# A nanobody against a helical face of an Azospirillum histidine kinase

The site on this Azospirillum histidine kinase posed a mixed chemical problem. Its helices exposed glycine, alanine and leucine among glutamates, lysines and arginines, so a binder had to cover nonpolar surface while accommodating the charges beside it. All structures and binding effects described here were predicted from computer models, not measured.

The target, possibly one domain of the kinase: MILMSADNPAGRKLEDLLPQIAGEVEAKTLKIAADPRPVARRVAENNARIVKLLEEAETLQRASLEALASIGPDEGPLGAPRIGSAA

The starting nanobody, numbered sequentially rather than by an antibody scheme: QVQLQESGGGLVQPGGSLRLSCAASGSISSIRSMGWYRQAPGKQRELVAAILRRGFIIYADSVKGRFTISRDNAKNTVYLQMNSLKPEDTAVYYCTAWFLSAALLYWGQGTQVTVSS

The predicted pose of the binder on its target:
């Protein structure tokens, strides 16, 4: 289990992981960016799109965190959830 | 359109040092990363070092521990400090800027680094 949760309180926060993964994809892309072969160009183009998608995912995650902050403080993975079933 | 202005190349003895600079101007707001590639005679261009917008740094294995890339954001300038230079570091060094939207590198004109006795 990778993400922080009640079942994995030592896990990683999604808003921290997404930019790290995007940076690693970008780093891999720069290593092939000077290769003119069509396969290398296609991979670089796909990777650039992957980086953009990861940044969009980060934006959504941070928007959710802001929404949660509007209804109460973050009590951590072991604290009371701010949303979800009360029954 | 981005303009890249390189400086700092030259002739140096083995074991010596050089510092390359590259200033970016023009439409710089879309630059995702800046860095350096090099091309030795008869070889393909290879990544030497790059620094990403969020501060991640990449080095080629052959230069780790000897070269240091840094950035001055106020000047939109990247630097490559090259220490313990070896004859195999002889190449034309190109400053580059990478744009995510086009997956393209923009290239400077290149600066010659020659490591020879």
């Amino acid at each position: 289990m990778i993400l922080m949760s009640a079942d994995n309180p030592a896990g990683r926060k999604l808003e921290d992981l997404l930019p790290q993964i995007a940076g690693e994809v970008e780093a891999k892309t720069l290593k092939i960016a000077a290769d003119p072969r069509p396969v290398a160009r296609r991979v670089a183009e796909n990777n650039a799109r992957i980086v953009k998608l990861l940044e969009e995912a980060e934006t959504l995650q941070r928007a959710s965190l802001e929404a949660l902050a509007s209804i109460g403080p973050d009590e951590g993975p072991l604290g009371a959830p701010r949303i979800g079933s009360a029954a | 359109q981005v303009q890249l202005q390189e400086s700092g190349g030259g002739l140096v003895q083995p074991g010596g040092s050089l510092r390359l600079s590259c200033a970016a101007s023009g439409s710089i707001s879309s630059i995702r990363s800046m860095g350096w590639y090099r091309q030795a005679p008869g070889k393909q261009r290879e990544l030497v070092a790059a620094i990403l917008r969020r501060g991640f740094i990449i080095y080629a294995d052959s230069v780790k521990g000897r070269f240091t890339i840094s950035r001055d954001n106020a000047k939109n300038t990247v630097y490559l400090q090259m220490n313990s230079l070896k004859p195999e570091d002889t190449a034309v060094y190109y400053c580059t800027a990478w744009f995510l939207s086009a997956a393209l590198l923009y290239w400077g004109q290149g600066t010659q680094v020659t490591v020879s006795s």

In the starting model, the nanobody's CDR1 loop met target Glu26 and Glu55, CDR2 lay along the target helix from Pro19 to Leu30, and CDR3 reached across to target Ala48. Each round modified the template, meaning the best design so far, initially the starting nanobody.

## CDR2 and the CDR3 flank

Round 1, Phe56Tyr/Leu105Gln, was computed to be strongly unfavorable. In CDR2, Phe56 had rested against target Pro19, Gln20 and Gly23, while Leu105 in CDR3 had covered target Ala33. Both changes added polarity at packing positions, a plausible cost, but the variant could not be placed reliably on the target.

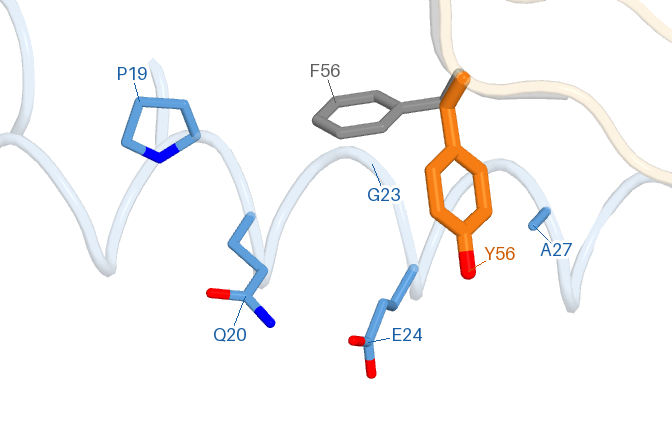
Phe56Tyr near target Pro19, Gln20 and Gly23, with the old side chain gray, the new one orange and target residues blue. These views use one predicted model apiece and draw its polar contacts as dashes; a bond that most other predictions lack is treated as absent in the text.

Round 2 introduced Arg32Ser/Arg53Lys/Arg54His/Phe56Ile and left predicted affinity about the same, so the template was kept. Ser32 replaced salt bridges to target Glu26 and Glu55 with a hydrogen bond to Glu26, His54 lost the bridge to target Glu58, and Ile56 reached only target Gly23. A new salt bridge from Lys53 to target Glu55 may have compensated.

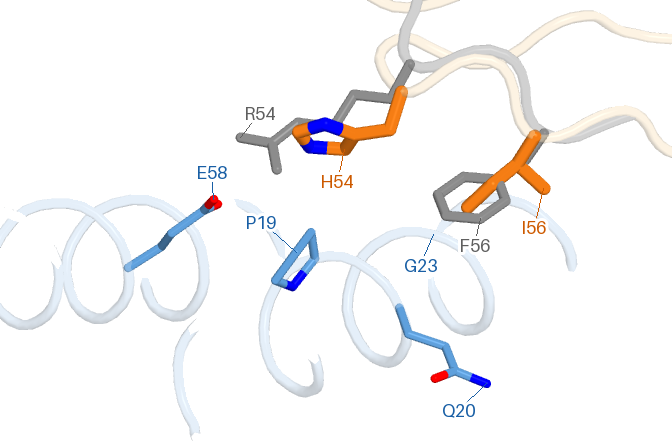
Phe56Ile and Arg54His with target Pro19, Gln20, Gly23 and Glu58.

Leu52Tyr/Leu100Arg, in round 3, was expected to reduce affinity sharply. Leu52 had sat against target Gly23 and Glu26, and Leu100 against target Ala48, Val51 and Lys52. No dependable model of the complex emerged. A ring may have crowded the first patch, or a charge may have suited the second poorly.

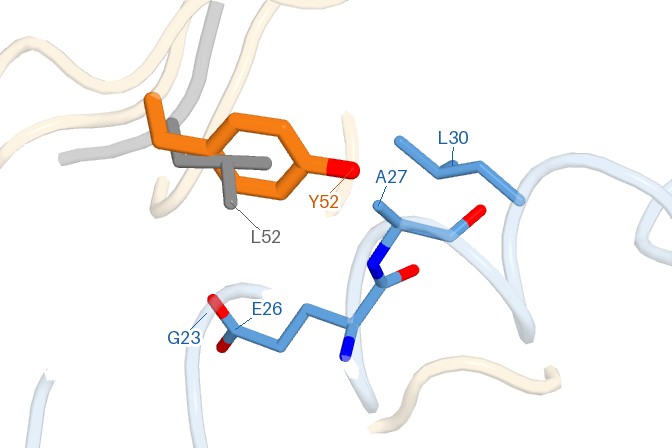
Leu52Tyr beside target Gly23, Glu26, Ala27 and Leu30.

Round 4, Ile58Val/Leu104Thr, was computed to be favorable and became the template. The shorter Val58 in CDR2 kept target Ala27 but gave up target Leu30, while Thr104 in CDR3, like the leucine, only grazed target Arg41. Elsewhere, Trp98 exchanged target Ala48 for Ala33, and Leu105 gained target Ala34. The nanobody may have settled closer to that target loop, though neither change could be credited alone.

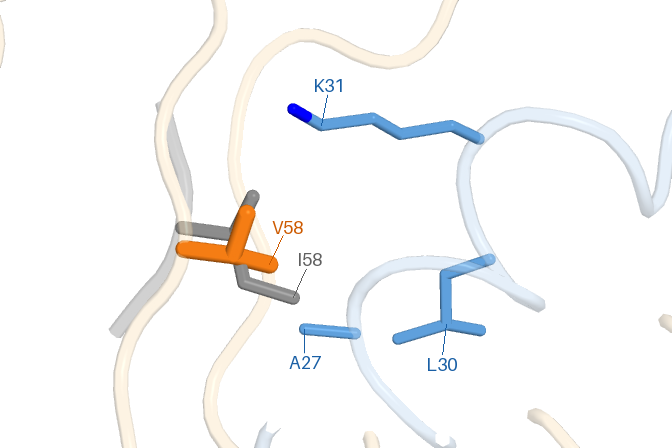
Ile58Val beside target Ala27, Leu30 and Lys31.

## The glutamates and the adjoining helix surface

In round 5, Arg32Phe/Leu105Val was expected to reduce affinity greatly against this new template. Arg32 in CDR1 had bridged target Glu26 and Glu55, whereas Phe32, with neither charge nor a hydrogen-bond donor, made no lasting contact. Val105 only brushed target Ala33 and lost Ala34. A new bridge from Arg53 to target Glu55 did not make up the difference.

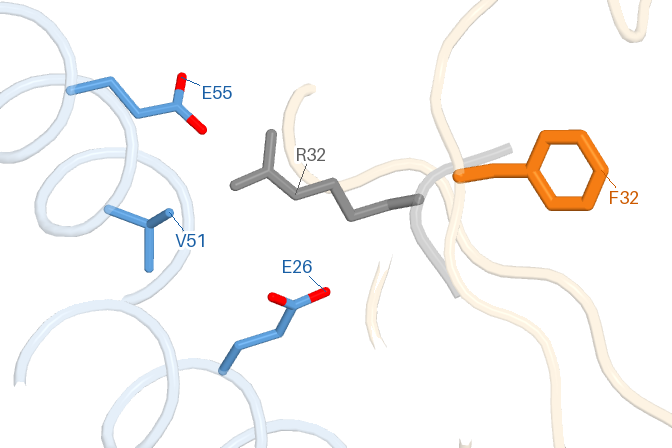
Arg32Phe with target Glu26, Val51 and Glu55.

The round 6 pair, Ala50Thr/Leu52Trp, was computed to be highly unfavorable. Ala50 had lain at the edge of target Leu30, and Leu52 against target Gly23 and Glu26. Both CDR2 changes added bulk close to the helix, suggesting crowding, although the modelled placement was too uncertain to show it.

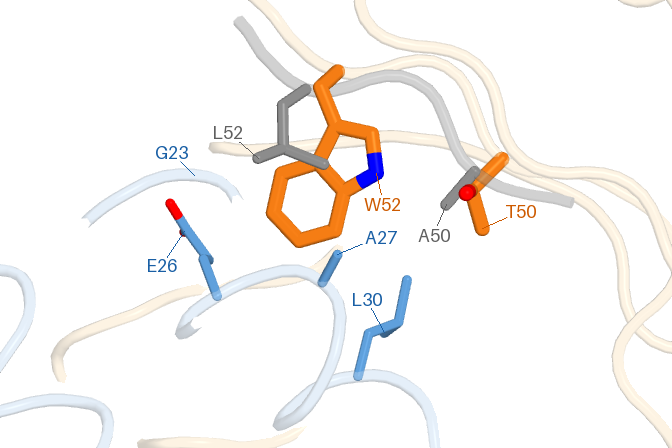
Leu52Trp and Ala50Thr with target Gly23, Glu26, Ala27 and Leu30.

A large reduction in affinity was expected from Arg32Tyr/Leu105Gln in round 7. Tyrosine removed the charge that had paired with target Glu26 and Glu55, and glutamine put an amide where leucine had covered target Ala33 and Ala34. With no reliable pose, either could have been responsible.

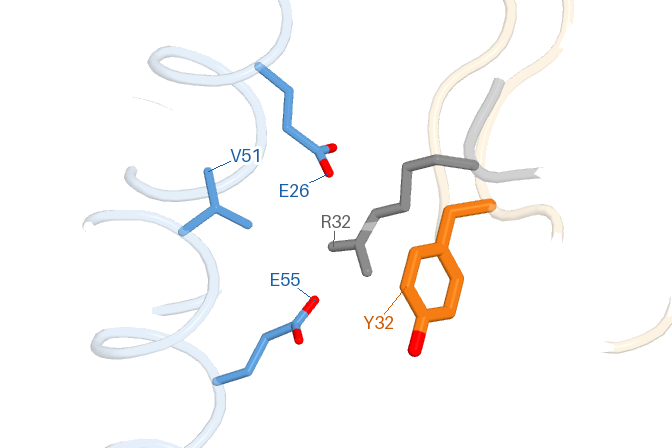
Arg32Tyr with target Glu26, Val51 and Glu55.

Round 8, Arg53Lys/Arg54Lys/Val58Asp/Ala102Ser, was computed to be unfavorable. Lys54 kept the bridge to target Glu58 but lost target Pro19, while positions 53 and 102 remained largely disengaged. Asp58 retained target Ala27 and added a salt bridge to target Lys31. That ion pair may not have repaid the cost of holding a carboxylate against nonpolar surface.

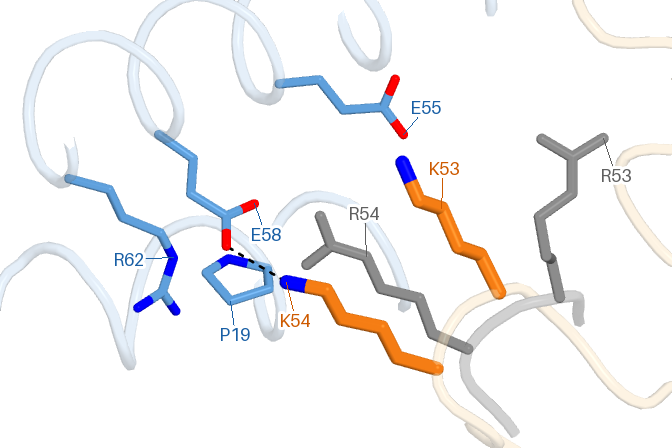
Arg54Lys and Arg53Lys with target Pro19, Glu55, Glu58 and Arg62.

## The alanine loop and the Gly23 patch of the target

Ser33Tyr/Arg54Leu/Phe56Tyr/Ala103Gln, in round 9, was expected to reduce affinity severely. Two small residues grew: Ser33 near target Leu30, and Ala103, which had touched target Glu45 and hydrogen-bonded through its backbone to target Arg41. The charge facing target Glu58 also went, and the ring over target Gly23, Glu24 and Ala27 gained a hydroxyl. No trustworthy complex was available to separate these effects.

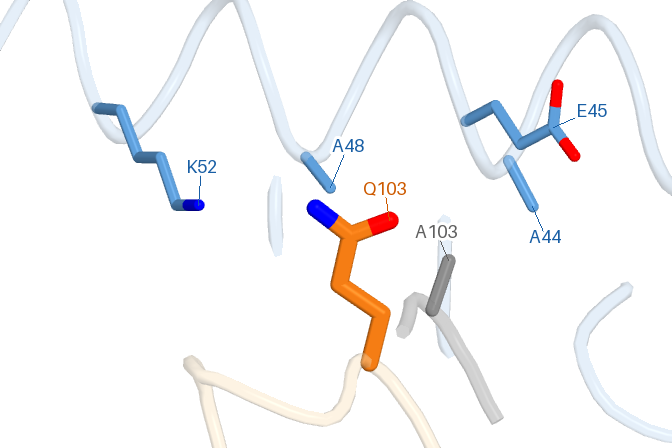
Ala103Gln among target Ala44, Glu45, Ala48 and Lys52.

Round 10 tried Ser33Gly/Leu105Ser, which was computed to be unfavorable. Gly33 lost a marginal contact with target Leu30, and Ser105 no longer reached target Ala33 or Ala34. Trp98 also lost target Thr29 and Ala33, and Leu100 lost target Ala48, suggesting a wider loosening of CDR3.

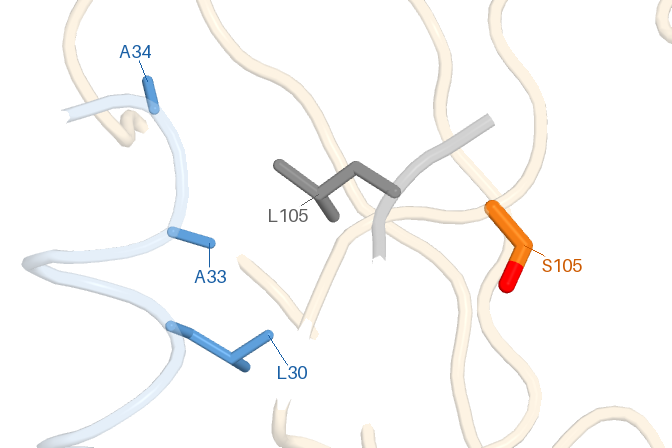
Leu105Ser with target Leu30, Ala33 and Ala34.

In round 11, Leu52Tyr/Leu105Ile was computed to be strongly unfavorable, and its binding mode was unresolved. Isoleucine preserved the hydrophobic character facing target Ala33 and Ala34, though with different branching. Suspicion again fell on an aromatic residue at position 52, where leucine had fitted against target Gly23 and Glu26.

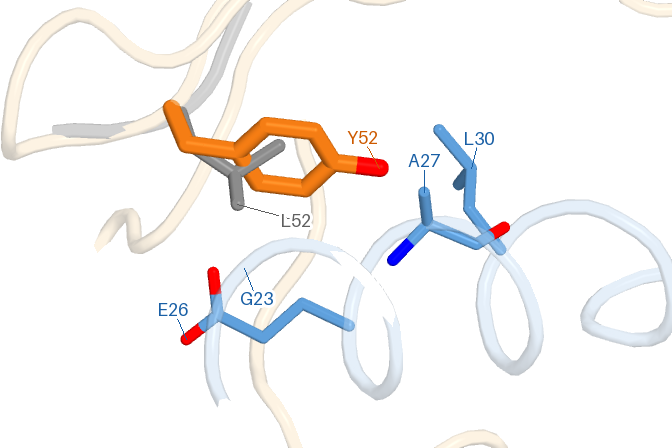
Leu52Tyr near target Gly23, Glu26, Ala27 and Leu30.

Round 12, Phe56Tyr/Val58Leu/Ser101Phe/Leu105Arg, was expected to reduce affinity greatly. Phe56 and Val58 had shared target Ala27, Ser101 had skimmed target Lys52, and Leu105 had covered target Ala33 and Ala34. Every replacement was larger, and arginine brought charge to a nonpolar patch. Without a credible pose, these remained only possible causes.

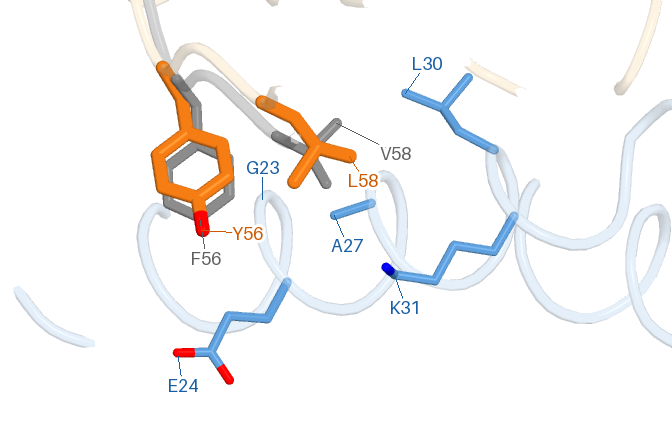
Phe56Tyr and Val58Leu along target Gly23, Glu24, Ala27, Leu30 and Lys31.

## Around target Glu26, Ala27 and Leu30

Arg32His/Phe56Asn was computed to be roughly neutral in round 13 and was not carried forward. His32 lay against target Glu26 and Glu55 and hydrogen-bonded to both, in place of arginine's salt bridges. Asn56 lost the ring's contacts with target Gly23, Glu24 and Ala27. Either both changes were tolerated, or a gain at one masked a loss at the other.

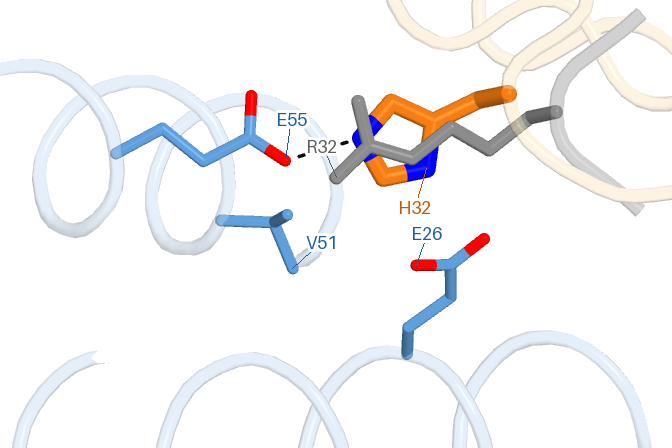
Arg32His with target Glu26, Val51 and Glu55.

For round 14, Val58Phe/Ser101Arg, the expected reduction in affinity was large. Phe58 kept target Ala27 and added Lys31, while Arg101 lost serine's faint contact with target Lys52. Framework Tyr37 and CDR3 Leu105 both lost target Ala34, so the larger ring may have gained local contact at the expense of the overall fit.

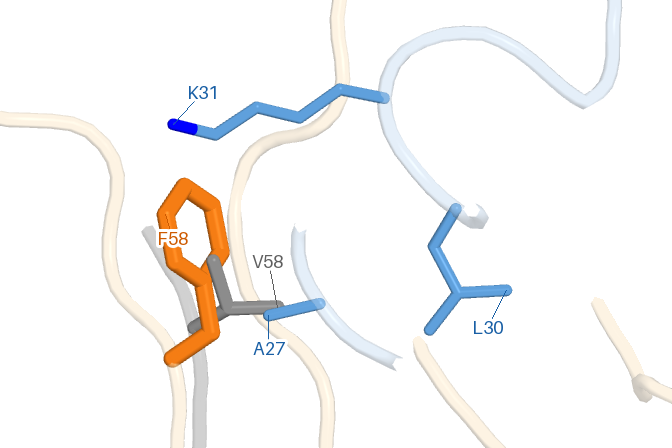
Val58Phe beside target Ala27, Leu30 and Lys31.

Round 15, Ser33Arg/Val58Tyr, was computed to be very unfavorable. Where serine had only skirted target Leu30, Arg33 formed salt bridges to target Glu26 and Glu55, but Arg32 lost those same partners. The added charge thus appeared to displace its neighbor. Tyr58 extended from target Ala27 to Lys31, as phenylalanine had.

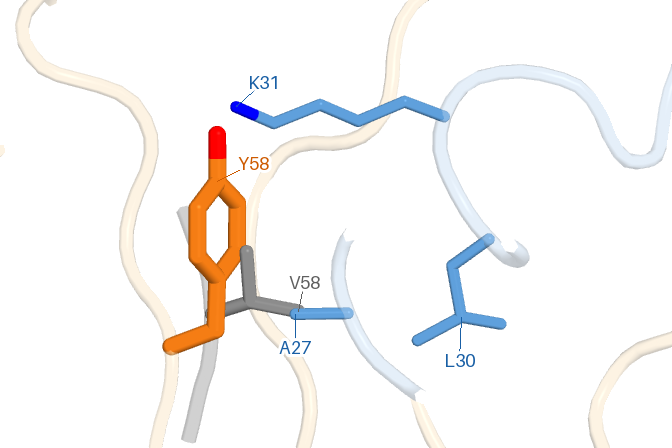
Val58Tyr beside target Ala27, Leu30 and Lys31.

Arg54Lys/Trp98Leu, in round 16, was expected to reduce affinity. Trp98 in CDR3 had spanned target Thr29, Leu30 and Ala33, whereas leucine met target Glu26 and Leu30, apparently too small to cover the same surface. Lys54 kept target Pro19 and the bridge to Glu58, but sat near the like charge of target Arg62. Both changes may have contributed.

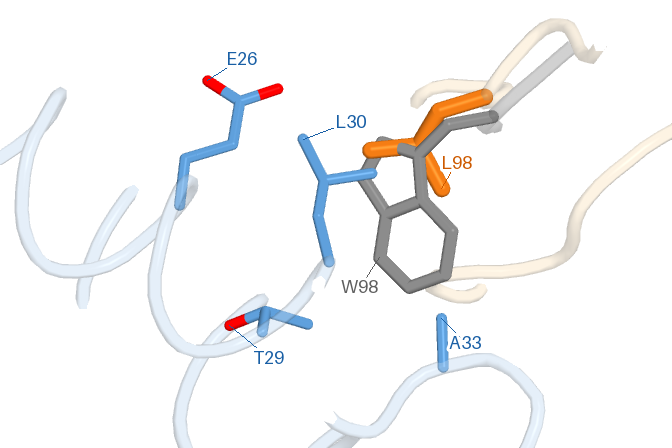
Trp98Leu with target Glu26, Thr29, Leu30 and Ala33.

Round 17, Ile28Thr/Ser30Ile/Arg32His/Phe99Ile, was expected to enhance affinity and became the template. His32 again replaced the salt bridges with hydrogen bonds and packing at target Glu26 and Glu55. Ser33 gained a hydrogen bond to target Glu26 and Arg53 a bridge to target Glu55, although Leu105 lost target Ala34. Histidine may have let these neighbors share the glutamates, and unlike in round 13, Phe56 was retained. Positions 28, 30 and 99 had no stable target contact before or after, but could have acted through loop shape.

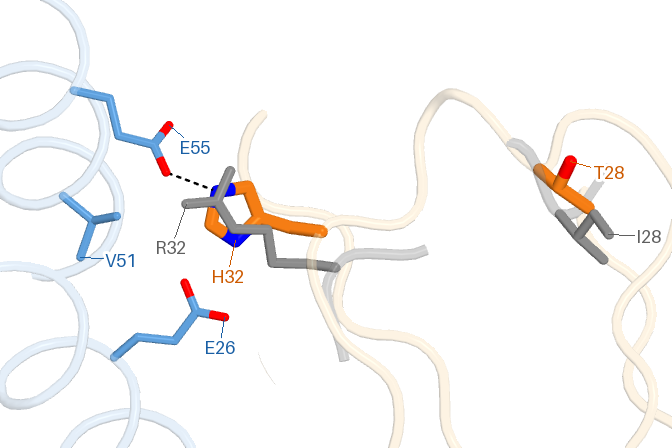
Arg32His and Ile28Thr with target Glu26, Val51 and Glu55.

In round 18, Ser33Arg/Val58Pro was computed to be strongly unfavorable against the updated template. It replaced the serine bonded to target Glu26 with a much longer residue, and the valine on target Ala27 with one that can distort a strand. Either could explain why no convincing complex was modelled.

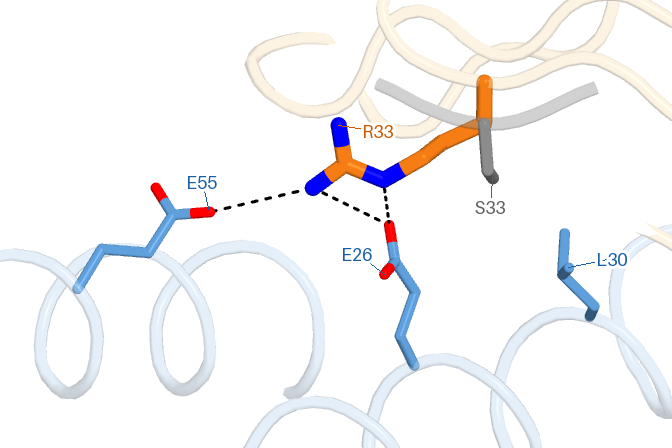
Ser33Arg with target Glu26, Leu30 and Glu55.

Round 19, Trp98Phe/Ala103Asn, was expected to reduce affinity steeply. Phe98 held target Glu26 and Leu30 but, like leucine earlier, missed Thr29 and Ala33. Asn103 touched target Ala48 instead of Glu45 and lost the backbone hydrogen bond to target Arg41. Framework Trp107 also left target Ala34, suggesting that the disturbance spread beyond CDR3.

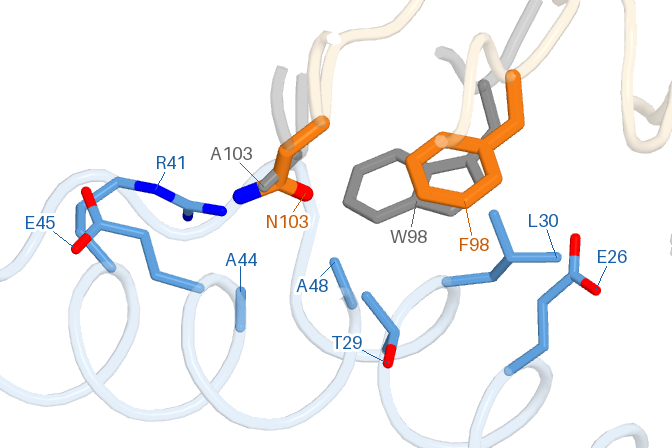
Trp98Phe and Ala103Asn with target Glu26, Thr29, Leu30, Arg41, Glu45 and Ala48.

## The whole interface

The best design was the round 17 template, carrying Ile28Thr/Ser30Ile/Arg32His/Ile58Val/Phe99Ile/Leu104Thr. It was computed to be far more favorable than the start, and its interface was modelled with confidence.

Its sequence: QVQLQESGGGLVQPGGSLRLSCAASGSTSIIHSMGWYRQAPGKQRELVAAILRRGFIVYADSVKGRFTISRDNAKNTVYLQMNSLKPEDTAVYYCTAWILSAATLYWGQGTQVTVSS

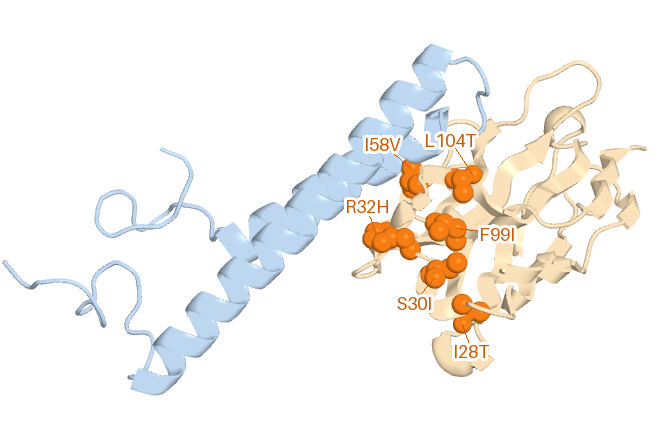
The final complex, with the target pale blue, the binder pale orange and side chains that differ from the start as orange spheres.

Because every round combined changes, the preferences at single positions remained inferences. At target Glu26 and Glu55, the predictions favored a shared polar network of binder His32, Ser33 and Arg53, with Arg54 pairing with target Glu58. Position 32 did not appear to need arginine's charge, but designs with phenylalanine or tyrosine there, or with any replacement tried for Ser33, fared poorly.

Around that network, the predictions favored closely sized hydrophobic residues: Leu52 by target Gly23, a compact Val58 on target Ala27, the broad indole of Trp98 across target Thr29, Leu30 and Ala33, Leu100 on target Ala48 and Val51, and Leu105 on target Ala33. A small Ala103 and framework Tyr37, Leu47 and Trp107 completed the surface. Phe56 seemed more negotiable, although every design with tyrosine there did badly. The predictions argued against aromatic bulk at binder positions 52 and 58, shrinking Trp98, enlarging Ala103, replacing Leu105, and adding salt bridges at the expense of existing contacts.